A phenylalanine lies midway along a strand of the target, the THUMP domain of a probable tRNA sulfurtransferase from Bacillus pumilus. That strand, the loop before it and a nearby helix form most of the site for a 76-residue minibinder. Every structure and binding outcome here is computed, not measured.

Target: EPISEQLKGVFGIQSFSLAVKCETNLDAIKEAALTAVQEVYEQGNTFKVSTKRSYKQFELDSNEMNREIGGHVLRNTENLTVNVKQPDVHLRIEIREQATYITFKD

Starting binder: DKVLLAIFELGNNERGRRRVRRLVRRIVRLLRRLGVKASAEEKGNKINIYVEASEERRRRVRRLIIRIIRRWRASQ

Predicted structure:
Amino acid sequence: EPISEQLKGVFGIQSFSLAVKCETNLDAIKEAALTAVQEVYEQGNTFKVSTKRSYKQFELDSNEMNREIGGHVLRNTENLTVNVKQPDVHLRIEIREQATYITFKD
Amino acid sequence: DKVLLAIFELGNNERGRRRVRRLVRRIVRLLRRLGVKASAEEKGNKINIYVEASEERRRRVRRLIIRIIRRWRASQ
Repeated sequence: EPISEQLKGVFGIQSFSLAVKCETNLDAIKEAALTAVQEVYEQGNTFKVSTKRSYKQFELDSNEMNREIGGHVLRNTENLTVNVKQPDVHLRIEIREQATYITFKD
Repeated sequence: DKVLLAIFELGNNERGRRRVRRLVRRIVRLLRRLGVKASAEEKGNKINIYVEASEERRRRVRRLIIRIIRRWRASQ
């Protein structure tokens, strides 16, 4: 059954993500995001930040958060650039009143 | 309180899905042997790993899982 030899690895996992929980404030989110990227990125990688603001009273909107977090990560990480269509590392940030959750694909 | 640590999104191939389930079970067993309170939950096409651990320990566990996944991918 040669076809049972199947394409390796690709069929098992579509994606793998890691998660970080942090406090819902700008400074905590910036540091958690930077730490998360630095745990997984490789030199020359591209990345993208996508923020969902479930806590509507948070001081910054989603676009502002994307700029703040993206800027902080870029300023502190060598050989990292942005790619909005096919990023190597996609940071997804969900801001909730009780806590903020950051997930990122490897 | 348990904290979400890792998410495995499963593909459509049933043989591949069984391989990932075995991998996740081994990860959870390893974490438990290391003294980390860990569990996994499969819902739909995702398997989530949760842990109850300090922030410092969660960082070490994330790095361990990254190494395991990267080695597993390399062996495919």

The binder's first strand pairs with target Q14 to A19 through backbone hydrogen bonds, and its second helix covers target F16 and L18. Each trial mutates the best binder so far, called the reference.

What do L5Q, G11A, R15E and I66L do to the starting design? Predicted binding is weaker. In the reference, binder L5 and G11 hydrogen bond to the backbone of target A19 and G12, and binder I66 rests against target L18 and V40. The variant cannot be placed reliably, so the cause stays open.

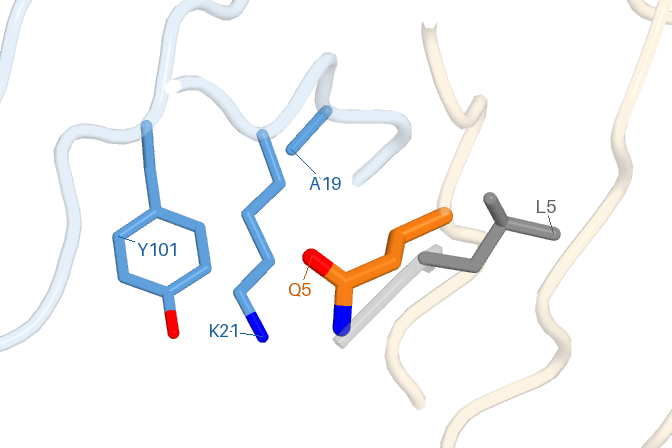
L5Q near target A19, K21 and Y101, with the old side chain gray, the new one orange and target residues blue. The close-ups each come from a single predicted structure, whose polar contacts are dashed; some don't hold up in repeat predictions, and the text doesn't count them.

How do L4V, G11W and R62L fare? Predicted affinity falls sharply, and the binding geometry is uncertain. Leucine cannot keep the salt bridge from binder R62 to target E39, and tryptophan may crowd the loop beside target G12. Valine also shortens the side chain that meets target A19.

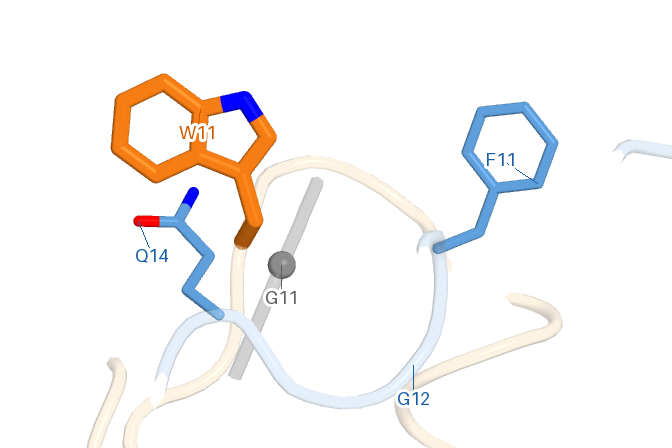
G11W laid onto the earlier design's pose, near target F11, G12 and Q14.

What follows from K2P, N48T and I66E? A large predicted gain makes this the new reference. Binder P2 touches target C22, while E66, on the second helix, keeps target L18 but leaves V40. Binder V3 gains a backbone hydrogen bond to target K21, and L5 now meets target K21 and Y101. Some contacts from binder L4, R62 and R70 disappear, and position 48 has no steady partner. The longer strand pairing may explain the gain, though no mutation is tested alone.

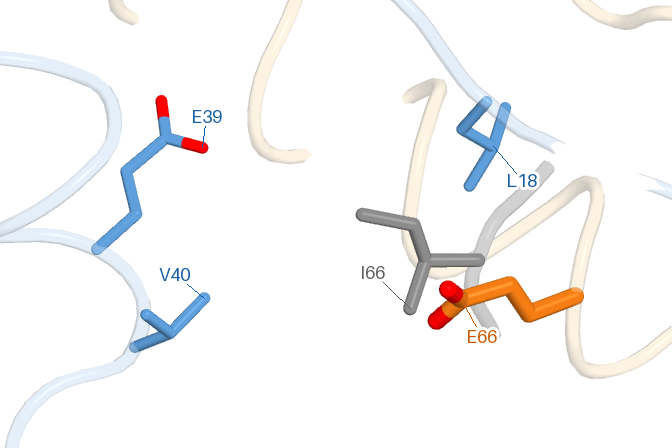
I66E with target L18, E39 and V40.

Where do L5E, N13S and W72F leave the design? It is far inferior by the score. Binder E5 keeps its backbone bond and forms a salt bridge with target K21, but gives up leucine's packing against target A19 and Y101. The charge pair may be poor compensation for that nonpolar cover. Binder S13 meets target V10, and F72 stays against target I13.

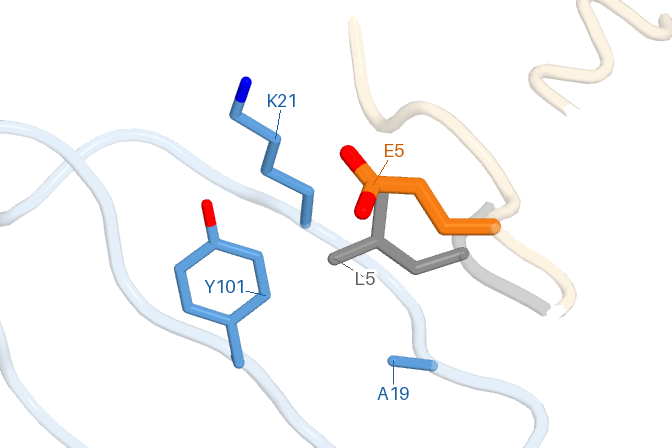
L5E with target A19, K21 and Y101.

What about E56R, V61A, I69V and W72F, all in the second helix? Predicted affinity rises, and this variant becomes the reference. The smaller binder V69 and F72 still meet target F16 and I13, respectively, while positions 56 and 61 make no steady target contact. Binder R59 loses its salt bridge to target E39, so the contacts do not explain the gain. W72F has now appeared in both a loss and a gain.

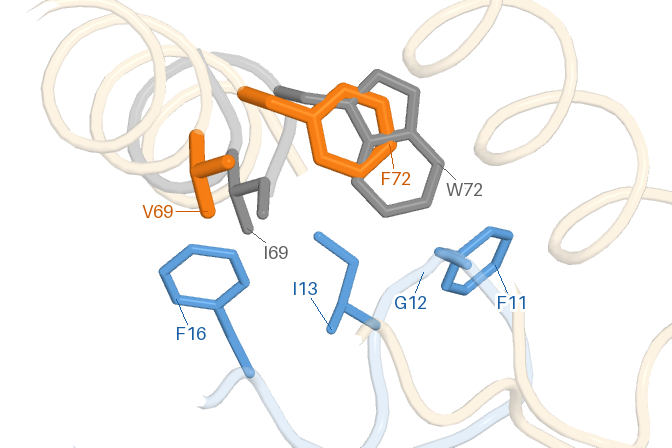
W72F and I69V with target F11, G12, I13 and F16.

How does the new reference respond to L5Q, R56E and E66L? Predicted binding is much weaker. Binder Q5 retains the backbone bond, but its side chain leaves target A19 and Y101 for K21. Binder L66 still meets target L18, yet cannot form the salt bridge that E66 makes with target K105 in this reference. Either loss could matter, while position 56 remains without a steady partner.

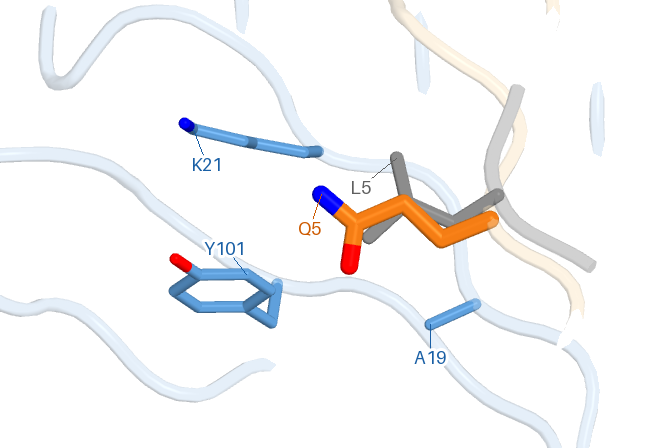
L5Q with target A19, K21 and Y101.

What happens with V3E, L5K, R59L and F72L? The predicted loss is large, with no dependable model of the complex. Two nonpolar residues on the binder's pairing strand become charged, and lysine at position 5 may be repelled by target K21. The helix mutations alter contacts with target E39 and I13, so the strand need not be solely responsible.

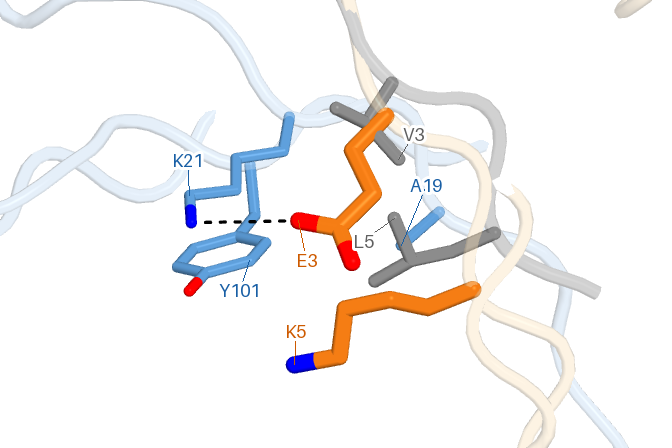
L5K and V3E near target A19, K21 and Y101.

What is the effect of L4N, A6E and I7V in the first strand? Predicted affinity drops steeply, and the binder's position is unresolved. In the reference, binder L4 and A6 lie against target F104 and F16, and I7 pairs with target S17. Polar or charged groups probably sit poorly against those aromatic rings.

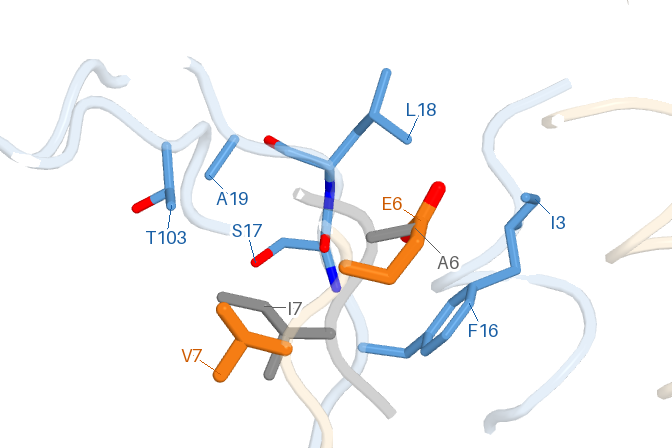
A6E and I7V near target I3, F16, S17, L18, A19 and T103.

How do I7M, F8Q, L23Q and E66M compare with the reference? They are far inferior by the score, and yield no trustworthy placement. F8Q removes the ring that covers target I13 and F16, and E66M removes the charge facing target K105. Both are plausible costs, although the changes at binder I7 and at L23, which only grazes target I13, cannot be excluded.

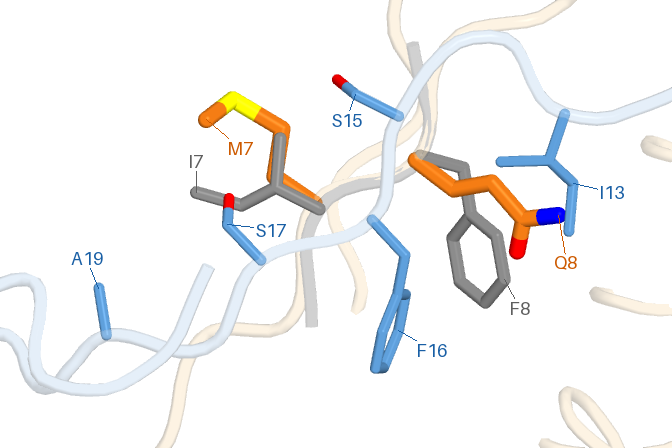
I7M and F8Q laid onto the earlier design's pose, near target I13, S15, F16, S17 and A19.

What comes of P2N, L5M and R59K? Predicted binding is weaker. Binder M5 preserves leucine's contacts with target A19 and Y101, K59 still meets target E39, and N2 lies against target V20 and C22. Binder E55 even adds a hydrogen bond to target T35. The contacts offer no clear reason for the loss.

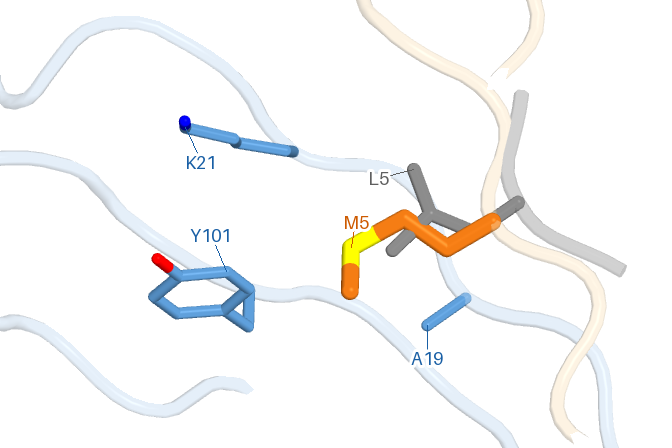
L5M with target A19, K21 and Y101.

What do L5F, E9I and V69I bring? They bring a large predicted loss and an uncertain binding mode. Isoleucine cannot supply the side-chain hydrogen bond from binder E9 to target S15, and phenylalanine may fit less well beside target A19 and Y101. V69I restores the starting residue against target F16.

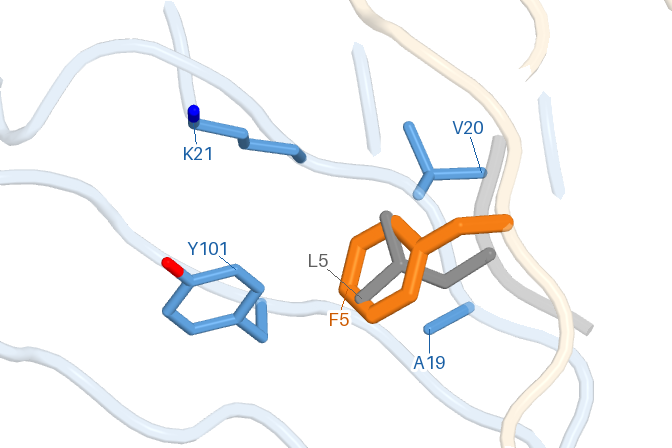
L5F near target A19, V20, K21 and Y101.

How does the design do with A6I, E55R and E66N? Predicted affinity falls a long way. Binder I6 reaches target L18 as well as F16, and R55 adds a hydrogen bond to target Q38. However, binder N66 loses the salt bridge to target K105 and only brushes L18, while binder E9 stops packing against target Q14. The added contacts apparently fail to offset these losses.

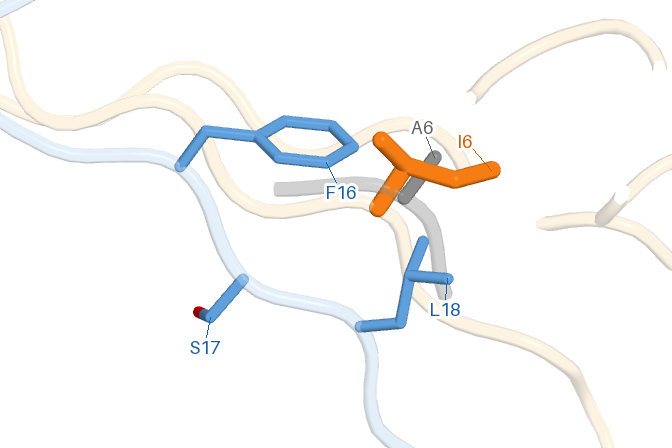
A6I with target F16, S17 and L18.

What results from V3E, L10S, R59K and I65L? Predicted binding is far weaker, and the binder shifts on the target. Binder E3 trades its backbone bond with target K21 for a salt bridge and displaces binder L5 as the partner of target Y101. Binder L65 moves from target F16 to L18, K59 leaves target E39, and S10 makes only light contact. Binder E9 also loses packing against target Q14 and S15, suggesting that the strand is less well seated at both ends.

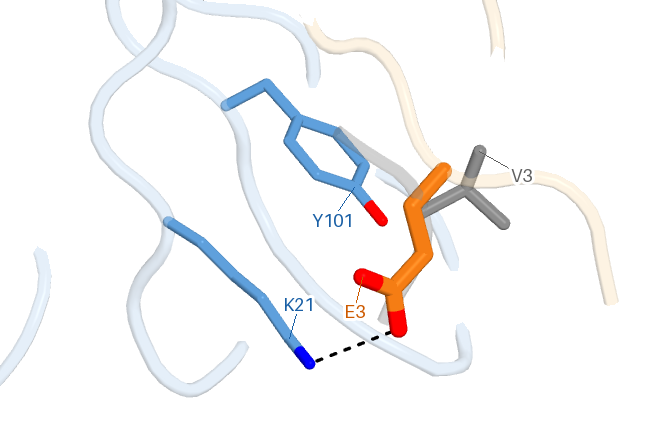
V3E with target K21 and Y101, the old binder laid onto the new pose.

Where do L10I, G11A, R19H and R59L stand? The variant is inferior by the score. Binder A11 gains a backbone bond and packing with target G12, while I10 remains peripheral and H19 loses a faint contact with target F11. Binder L59 still touches target E39, but the salt bridge from binder R62 to that glutamate disappears. Losing it may outweigh the gains at the loop.

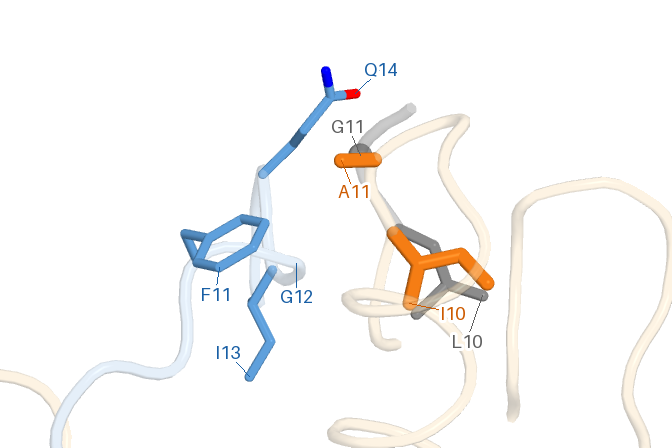
G11A and L10I with target F11, G12, I13 and Q14, the old binder laid onto the new pose.

What is the outcome of N12P, N13S, E55N and E66R? Predicted affinity falls heavily. Binder R66 still meets target L18, but puts a positive charge where glutamate pairs with target K105, a likely penalty. The two loop mutations give up light contacts around target G9, while binder N55 stays against target T35.

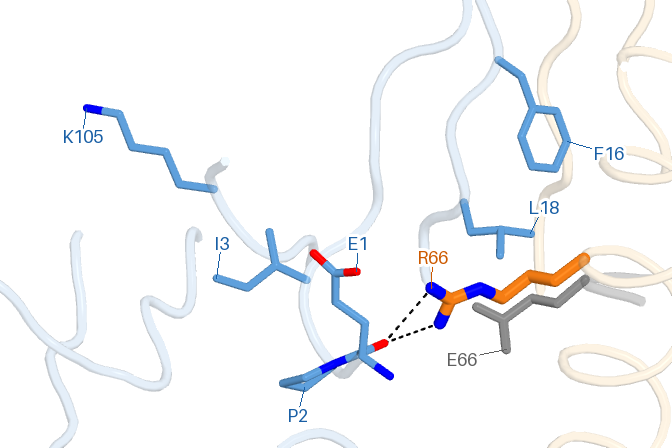
E66R with target E1, P2, I3, F16, L18 and K105.

How do P2F, E9H and Q76L turn out? The result is a large predicted loss. Binder F2 spreads over target V20, C22 and the helix around A32. Binder H9 keeps its hydrogen bonds but loses packing against target Q14 and S15, and L76 loses the hydrogen bond to the backbone of target F11. Binder R58 also replaces R62 as the salt-bridge partner of target E39. Extra surface at one end does not seem to repay the losses elsewhere.

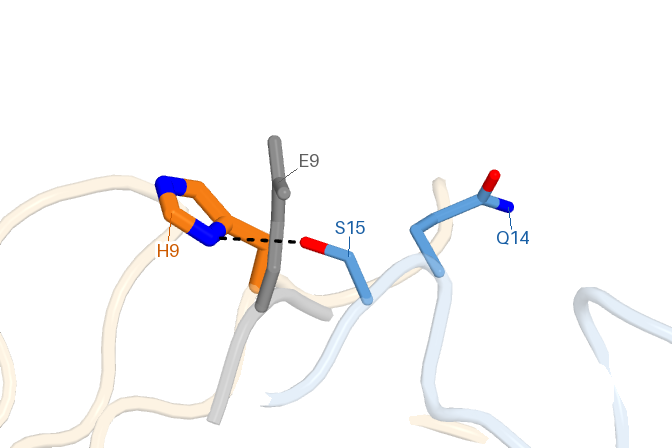
E9H with target Q14 and S15.

What follows P2E, I7Q, E55P and R62Y? Predicted binding is much weaker, and no reliable arrangement emerges. In the reference, binder R62 lies against target L18 and F104 while pairing with E39, and tyrosine lacks the charge for that pairing. Proline could disturb the helix near target T35, and glutamine favors a strand less than isoleucine does.

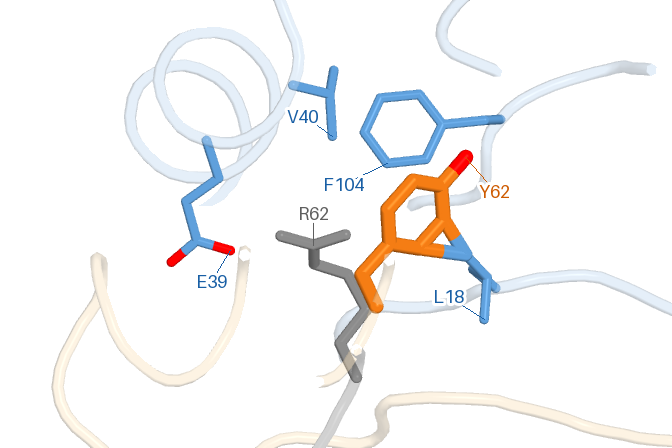
R62Y near target L18, E39, V40 and F104.

What do I7L, L10F and G11A change? Predicted affinity falls. Binder L7 keeps the backbone bond to target S17, F10 makes only glancing contact, and A11 meets target V10. Meanwhile, binder L5, A6 and E9 lose packing against target A19, F16 and Q14, respectively, which suggests a looser fit along the strand.

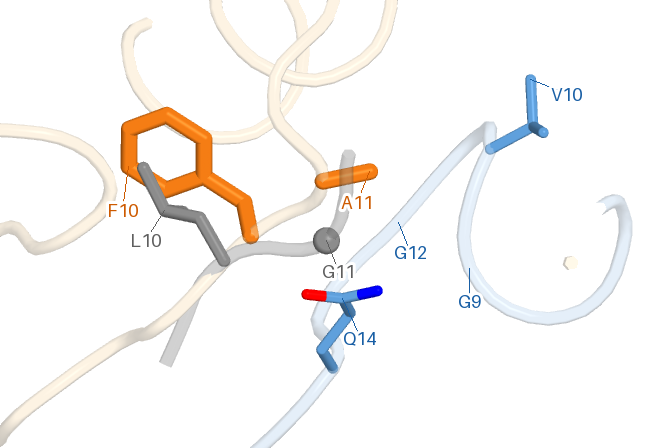
G11A and L10F with target G9, V10, G12 and Q14.

The best design overall comes from the fifth trial and carries K2P, N48T, E56R, V61A, I66E, I69V and W72F. Its interface is confidently modelled, and its predicted binding is much stronger than that of the starting design.

Final binder: DPVLLAIFELGNNERGRRRVRRLVRRIVRLLRRLGVKASAEEKGNKITIYVEASERRRRRARRLIERIVRRFRASQ

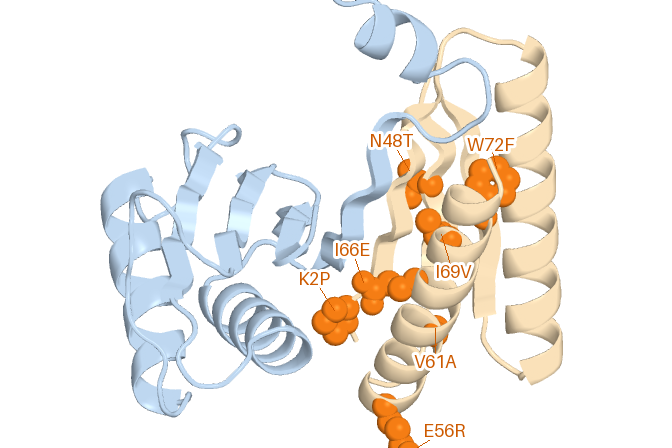
The final complex, with the target pale blue, the binder pale orange and the side chains that differ from the start as orange spheres.

The predictions favor a binder strand that pairs with target Q14 to K21 through the backbones of V3, L5, I7 and E9. Leucine at position 5 suits target A19 and Y101, and glutamate at position 9 supplies both packing and a hydrogen bond at target S15. Nonpolar side chains cover the rest: binder A6, F8, I65 and V69 around target F16, binder F8, V20 and F72 around target I13, and binder L4 against target F104. Beside this patch, the favored design pairs binder R62 with target E39 and binder E66 with target K105, both long side chains also resting on target L18.

Since mutations always come in groups, these preferences are inferences. The predictions argue against charged or polar replacements at binder positions 3 to 8, against removing either salt bridge, and against enlarging G11. They also discourage adding peripheral contacts at the expense of a closely fitted strand.